# Side-chain swaps in a minibinder for phosphopantetheine adenylyltransferase

The target is phosphopantetheine adenylyltransferase from an Acidimicrobiia bacterium.

Target sequence: MTTALCPGSFDPPTNGHIDVIRRTARFADRIVVGVVGNPSKRAMFTPERRVELFDAVIAGWTDNDVHIEVIAHDGLVVDLVESHDIDVIVKGLRGTIDFENEQRMAHMNSTMVEVETLFLPTSPEVSFISSSLVREIATLGGSVDHLVPPPVRQAIGETR

Starting binder, the first reference: MKKYKYIFVLFDVDEDDVKKQAEQLALKLKKVNPNTKVTKIEIIKKKGFYLVYIYYYSDDDFFQ

Co-folded model of the target and the binder:
């Protein structure tokens, strides 16, 4: 049994994040989606709201055999590794942006607990999508229909 | 220079192409940091996917 942690801010969740989670389900038996906050960020949604949005997206899945749990966590990613018996951390890589930052985080986590980080190269169709891009487009009144799943699109429409 | 590794998960890759894709990933790492020196690529076949380990040295002091 393999339990994977997919950590991130997810503000908001995007189709890129969903791609990573769905592909992780191809090798993991259980997935924990860890919504972690960063106090220095301007948040579009509270951590609790992000959990609700993910839950709504996952509830619409009819072809998923893997157990997925979405949680909000105020603290270190490694706390989740211990508390939820995580075997591996999985992160998507969008092109070459922040390879070094992602590796720094992966290395630091591995020095604190016994865990490795697996990187998933994202497909070209979703690799350009980021939460910050979605937030920027939404602020300017643009459509995000093709960037986020429907529950997230609806929630963004409600904040305008 | 310090020693590091990346671990990638590759899906839907033909056995004949996996080495080529692993080499392409190593080239991307060098584009990100030109001082990167890849020393080893290890490919482990799993049921339905491949794990690709890319070991490298870099002169960036990300880790003290």
């Amino acid at each position: 049994m393999t339990t994977a942690l997919c950590p991130g801010s997810f503000d908001p969740p995007t189709n890129g994040h969903i791609d990573v989670i769905r592909r992780t389900a191809r090798f993991a038996d259980r997935i924990v989606v860890g919504v972690v906050g960063n106090p220095s960020k301007r948040a579009m949604f509270t951590p609790e709201r992000r959990v609700e949005l993910f839950d709504a997206v996952i509830a619409g899945w009819t072809d998923n055999d893997v157990h997925i749990e979405v949680i909000a966590h105020d603290g270190l990613v490694v706390d989740l590794v211990e508390s939820h018996d995580i075997d591996v951390i999985v992160k998507g890589l969008r092109g070459t942006i922040d390879f070094e930052n992602e590796q720094r985080m992966a290395h630091m986590n591995s020095t604190m607990v016994e865990v490795e980080t697996l990187f998933l190269p994202t497909s070209p169709e979703v690799s350009f999508i980021s939460s910050s891009l979605v937030r920027e487009i939404a602020t300017l009144g643009g459509s995000v229909d093709h960037l986020v799943p429907p529950p997230v699109r609806q929630a963004i429409g409600e904040t305008r | 220079m310090k020693k590091y590794k990346y671990i990638f998960v590759l899906f839907d890759v033909d056995e004949d192409d996996v080495k080529k894709q692993a080499e392409q990933l190593a080239l991307k790492l060098k584009k990100v940091n030109p001082n990167t020196k890849v020393t080893k690529i290890e490919i482990i076949k799993k049921k339905g996917f491949y794990l690709v380990y890319i070991y490298y040295y870099s002169d960036d002091d990300f880790f003290q």

Every structure and outcome described here is a computational prediction, not a measurement.

## Design 1

Binder Phe49, which rests against target Phe27, is swapped to Tyr. The change seems to help predicted binding, and this design becomes the reference. Tyr49 keeps the aromatic contact, and binder Val9 now also meets target Leu120. The added hydroxyl has no evident partner, so the benefit may come from a subtle shift in fit.

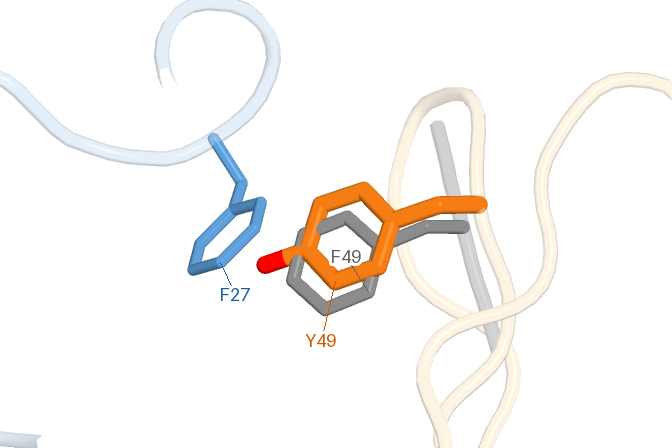
Phe49 to Tyr beside target Phe27, with the old side chain gray, the new one orange and the target blue. Here and below, any dashes link polar atoms that lie close in one sampled model; the text goes by what most predictions agree on, which may be fewer bonds.

## Design 2

The binder takes two swaps, Phe11 to Leu and Leu25 to Tyr. Loop residue Phe11 lies against target Arg23, Arg26, Phe27 and Leu120, while Leu25, in the helix, grazes target Phe99 and Pro121.

This binder is predicted to hold the target more tightly, and both swaps carry forward. Leu11 keeps all the old partners except Phe27, and Tyr25 settles against Pro121. Binder Tyr6 gains contact with target Phe99, although binder Phe8 leaves Pro121 and binder Tyr56 loses a hydrogen bond to target Gln103. Neither swap can be credited alone.

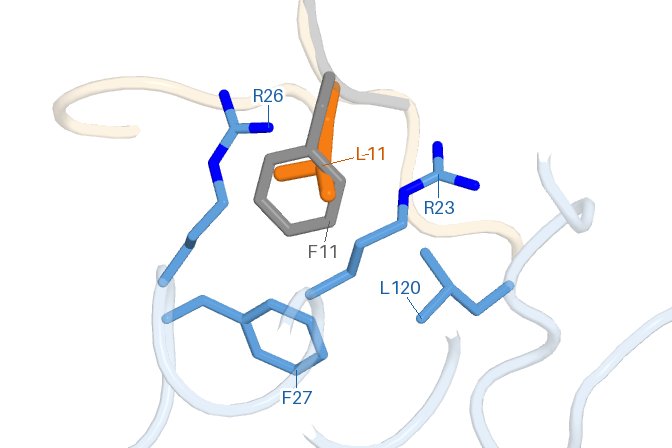
Phe11 to Leu among target Arg23, Arg26, Phe27 and Leu120.

## Design 3

The swap is Tyr53 to Arg in the binder's third strand, where the tyrosine has no consistent target contact. Under this swap, predicted binding is far worse, and the reference stands. No reliable complex emerges. Lost contacts cannot explain this, though the ring may support the binder's own fold.

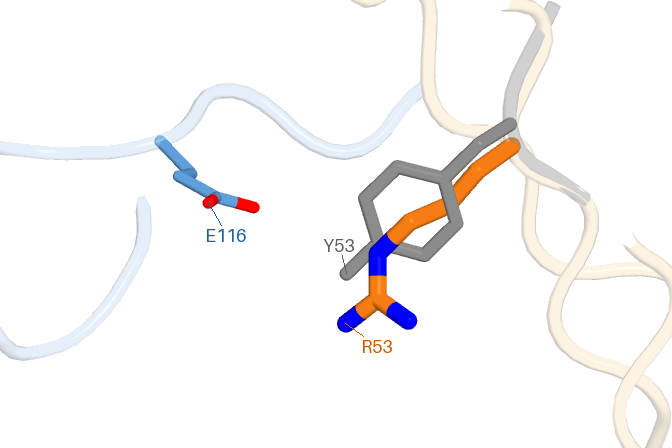
Tyr53 to Arg near target Glu116.

## Design 4

This design combines Ile7 to Asn with Lys28 to Ile. Binder Ile7, in the first strand, touches target Glu116 and Leu118 and pairs its backbone with target Phe119. Helix residue Lys28 has no steady partner.

The pair is expected to lower affinity sharply and is dropped. The binder's position becomes uncertain, and either swap, or their combination, could be responsible.

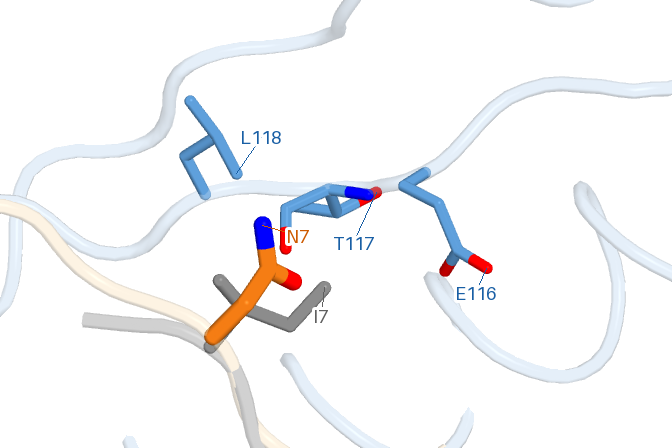
Ile7 to Asn, overlaid on the earlier pose, with target Glu116, Thr117 and Leu118.

## Design 5

The swaps are Asp12 to Gln and Leu51 to Gly. Binder Asp12 forms a salt bridge with target Arg26, and Leu51 brushes target Leu118.

The variant is predicted to lose much of its affinity, so neither swap stays. It has no dependable pose. Glutamine removes the charge that attracts Arg26, and glycine tends to destabilize a strand, so both are plausible causes.

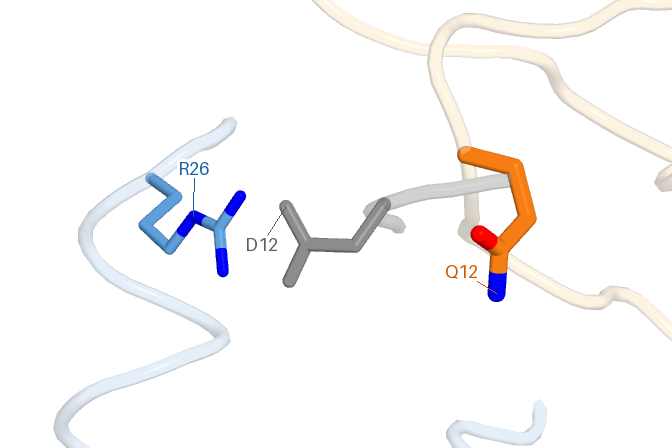
Asp12 to Gln, superposed on the earlier pose, facing target Arg26.

## Design 6

Binder Phe8, set against target Leu93, Phe99 and Phe119, is swapped to Ser. The change seems to hurt predicted binding and is not kept. Ser8 hydrogen-bonds to the Phe119 backbone, and binder Tyr56 regains its bond to target Gln103. These polar gains apparently cannot replace a ring covering three hydrophobic side chains.

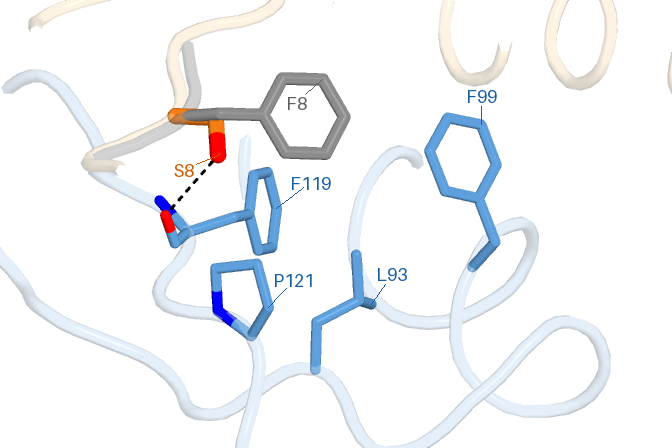
Phe8 to Ser amid target Leu93, Phe99, Phe119 and Pro121.

## Design 7

Two binder loop residues change, Leu11 to Glu and Asp12 to Trp. Leu11 contacts target Arg23, Arg26 and Leu120, and Asp12 pairs with Arg26.

This binder is modelled as binding far more loosely, leaving the reference in place. No convincing arrangement appears. Glutamate might seem suited to the arginines, but the swaps together remove both a nonpolar contact and an established salt bridge, which may be too costly.

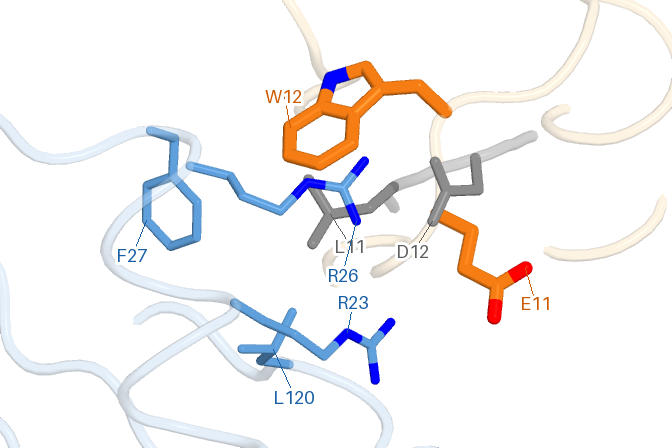
Leu11 to Glu and Asp12 to Trp, placed on the earlier pose, with target Arg23, Arg26, Phe27 and Leu120.

## Design 8

Here Tyr6 to Ile accompanies Asp12 to Gln. Binder Tyr6 hydrogen-bonds to the backbone of target Phe99 and lies against Phe99, Gln103 and Phe119, while Asp12 bridges to target Arg26.

With these swaps, computed binding is much worse, and both are discarded. The complex is again poorly defined. Every design so far lacking Asp12 fares badly, which suggests its charge matters, but each carries a second swap.

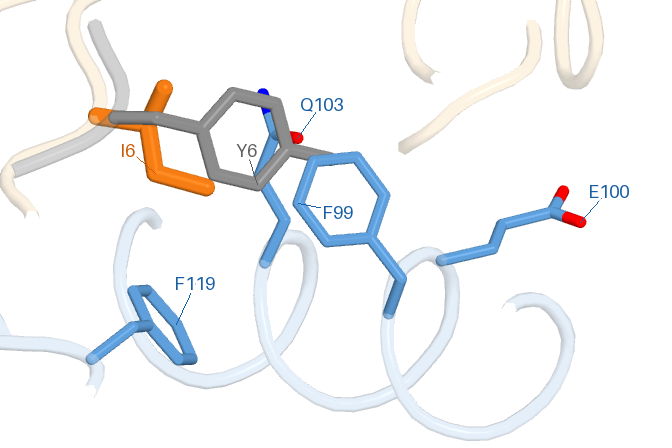
Tyr6 to Ile near target Phe99, Glu100, Gln103 and Phe119.

## Design 9

The swap is Lys5 to Met. Binder Lys5 makes a salt bridge with target Glu116 and a backbone hydrogen bond to target Gln103. Methionine here is expected to lower affinity greatly, so lysine stays. The binder finds no settled position. Methionine has similar reach and can offer the same backbone bond, so the missing positive charge is the likely cause.

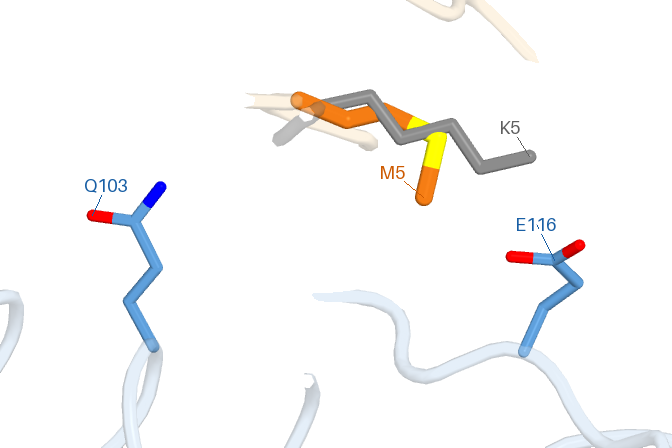
Lys5 to Met beside target Gln103 and Glu116.

## Design 10

The swap is Tyr6 to Ala, at the binder residue that touches target Phe99, Gln103 and Phe119 and bonds to the Phe99 backbone. The variant is predicted to gain affinity and becomes the reference.

Ala6 only skims Phe99 and Gln103, while binder Tyr56 recovers its hydrogen bond to Gln103. A small side chain may let the surrounding interface seat more comfortably, outweighing the ring's own contacts.

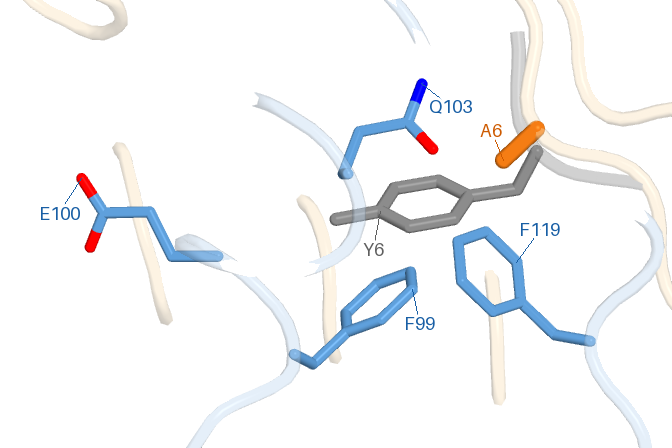
Tyr6 to Ala with target Phe99, Glu100, Gln103 and Phe119.

## Design 11

Ile7 to Asn is now paired with Val13 to Phe. Binder Ile7 touches target Glu116 and Leu118 and pairs with the Phe119 backbone, whereas loop residue Val13 has no regular partner. The changes seem to help predicted binding, and both enter the reference.

Asn7 retains the Leu118 contact and backbone pairing, and its amide adds hydrogen bonds to Glu116 and the backbone of target Thr117. Phe13 makes no lasting target contact. Elsewhere, binder Tyr25 meets target Leu93, binder Leu51 meets Leu118, and binder Phe63 gains a backbone hydrogen bond with target Arg104.

Asn7 is a plausible contributor but is not isolated. The contrast with design 4 could reflect Ile28 there, or Ala6 and Phe13 here.

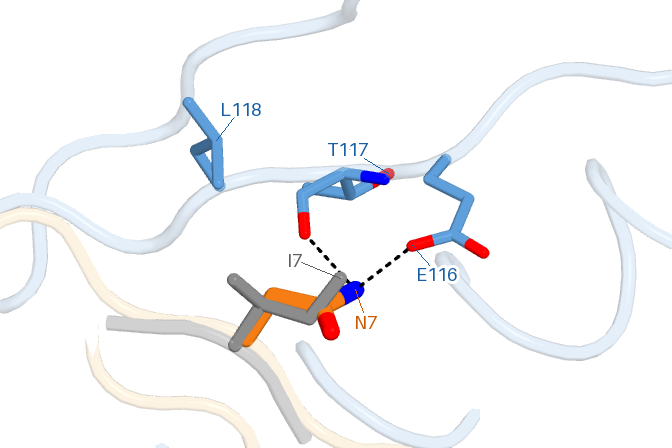
Ile7 to Asn alongside target Glu116, Thr117 and Leu118.

## Design 12

Binder Ala6, in light contact with target Phe99 and Gln103, is swapped to Asn. This binder is predicted to hold the target far more loosely, so alanine remains. No trustworthy pose results. The larger, polar amide may crowd the site or become buried without hydrogen-bond partners.

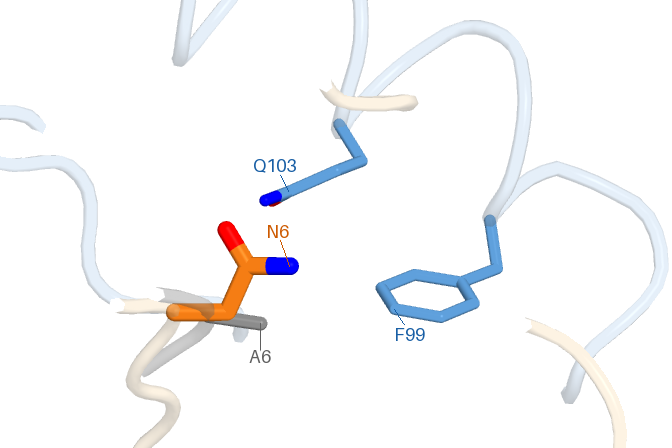
Ala6 to Asn, overlaid on the earlier pose, near target Phe99 and Gln103.

## Design 13

The swap is Asn7 to Tyr. Binder Asn7 hydrogen-bonds to target Glu116, Thr117 and Phe119 and touches Leu118. Under this swap, predicted binding is far worse, and the reference is unchanged. The binding mode becomes uncertain. Since this position accommodates both isoleucine and asparagine, the ring is probably too bulky for the paired strands.

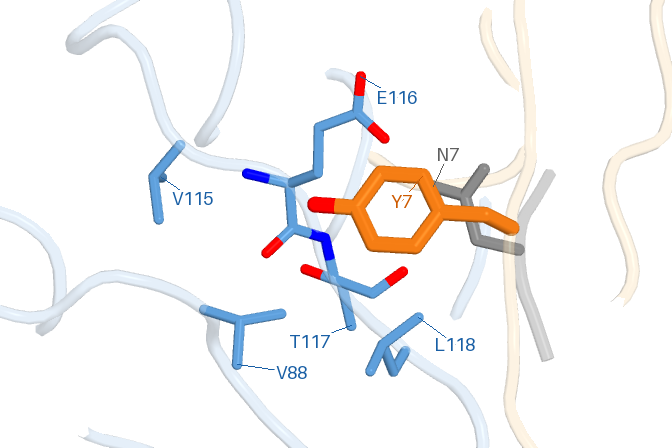
Asn7 to Tyr, superposed on the earlier pose, with target Val88, Val115, Glu116, Thr117 and Leu118.

## Design 14

The swap Ala6 to Tyr puts the original residue where the binder's alanine grazes target Phe99 and Gln103. It is expected to lower affinity sharply and is not retained.

Tyr6 recovers its old contacts, including the hydrogen bond to the Phe99 backbone. However, binder Val9 leaves target Leu118, binder Lys28 leaves Phe99, and binder Phe63 loses its bond to target Arg104. The ring appears to gain local contacts at the expense of the wider fit.

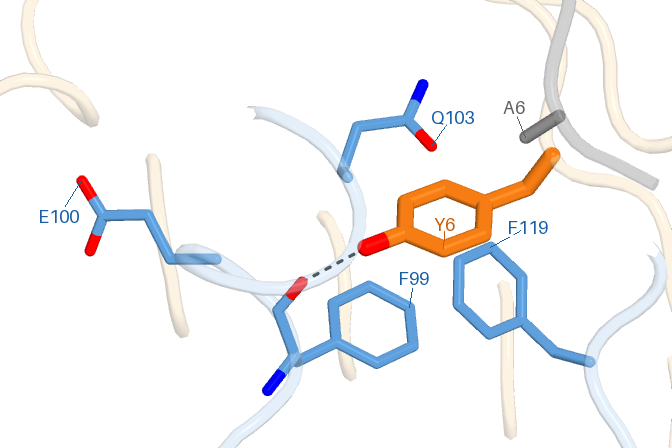
Ala6 to Tyr among target Phe99, Glu100, Gln103 and Phe119.

## Design 15

Tyr53 to Arg is tried on the current reference, where binder Tyr53 just reaches target Leu118. The variant is predicted to lose affinity and is set aside.

Arg53 finds no steady partner. Binder Lys28 and Leu51 lose contact with target Phe99 and Leu118 respectively, and the bond from binder Phe63 to target Arg104 disappears. As in design 3, the tyrosine's role may be mainly structural.

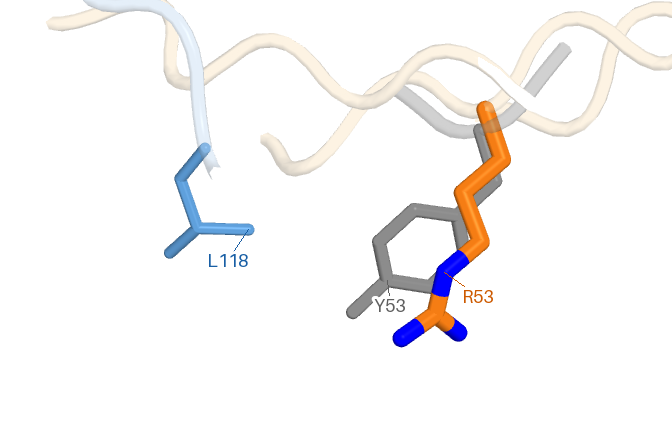
Tyr53 to Arg near target Leu118.

## Design 16

The swaps are Asn33 to Tyr and Gly48 to Lys, both in binder loops. Asn33 has no consistent target contact, and Gly48 brushes target Arg26. The changes seem to hurt predicted binding, and neither is kept.

Tyr33 only skims target Arg104, and Lys48 brings a like charge near Arg26. Binder Phe63 loses its contact with target Gln103 and its bond to Arg104. Displacement of Phe63 or charge repulsion could contribute, but the swaps are not separated.

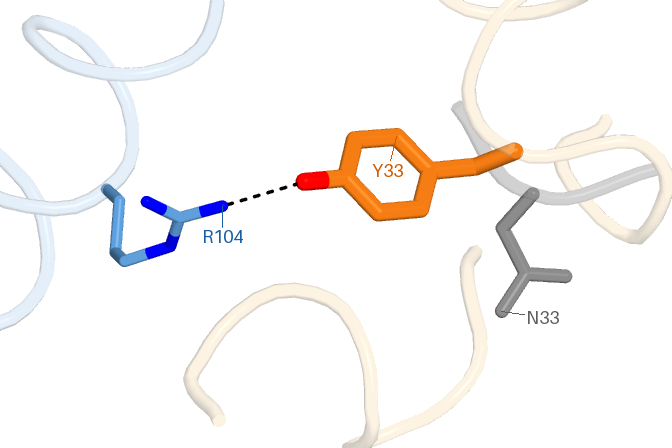
Asn33 to Tyr beside target Arg104.

## What the predictions favor

The best binder overall is design 11, predicted to bind far better than the start. It carries Tyr6 to Ala, Ile7 to Asn, Phe11 to Leu, Val13 to Phe, Leu25 to Tyr and Phe49 to Tyr.

Final sequence: MKKYKANFVLLDFDEDDVKKQAEQYALKLKKVNPNTKVTKIEIIKKKGYYLVYIYYYSDDDFFQ

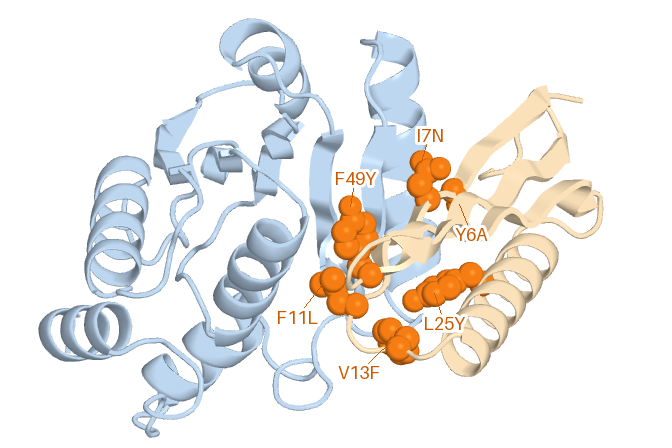
The final complex, with the target pale blue, the binder pale orange and side chains that differ from the start as orange spheres.

The predictions favor a binder whose first strand pairs with the target backbone at Phe119. Along that strand, they prefer a positive Lys5 for target Glu116, a small Ala6, a compact residue such as Asn7 that can bond to Glu116 and Thr117, and a large hydrophobic Phe8 against target Leu93, Phe99 and Phe119.

Binder Val9, Leu11, Tyr49 and Leu51 cover the nonpolar surface of target Phe27, Leu118 and Leu120, while binder Tyr25, Lys28 and Leu29 surround target Phe99. Binder Tyr56 and Phe63 engage the target helix bearing Gln103, Arg104 and His107. A negative Asp12 facing target Arg26 also looks worth keeping, though it is never tested alone.

In the binder, the predictions argue against enlarging Ala6, placing tyrosine at position 7, neutralizing Lys5, shrinking Phe8 to serine, or putting arginine at position 53.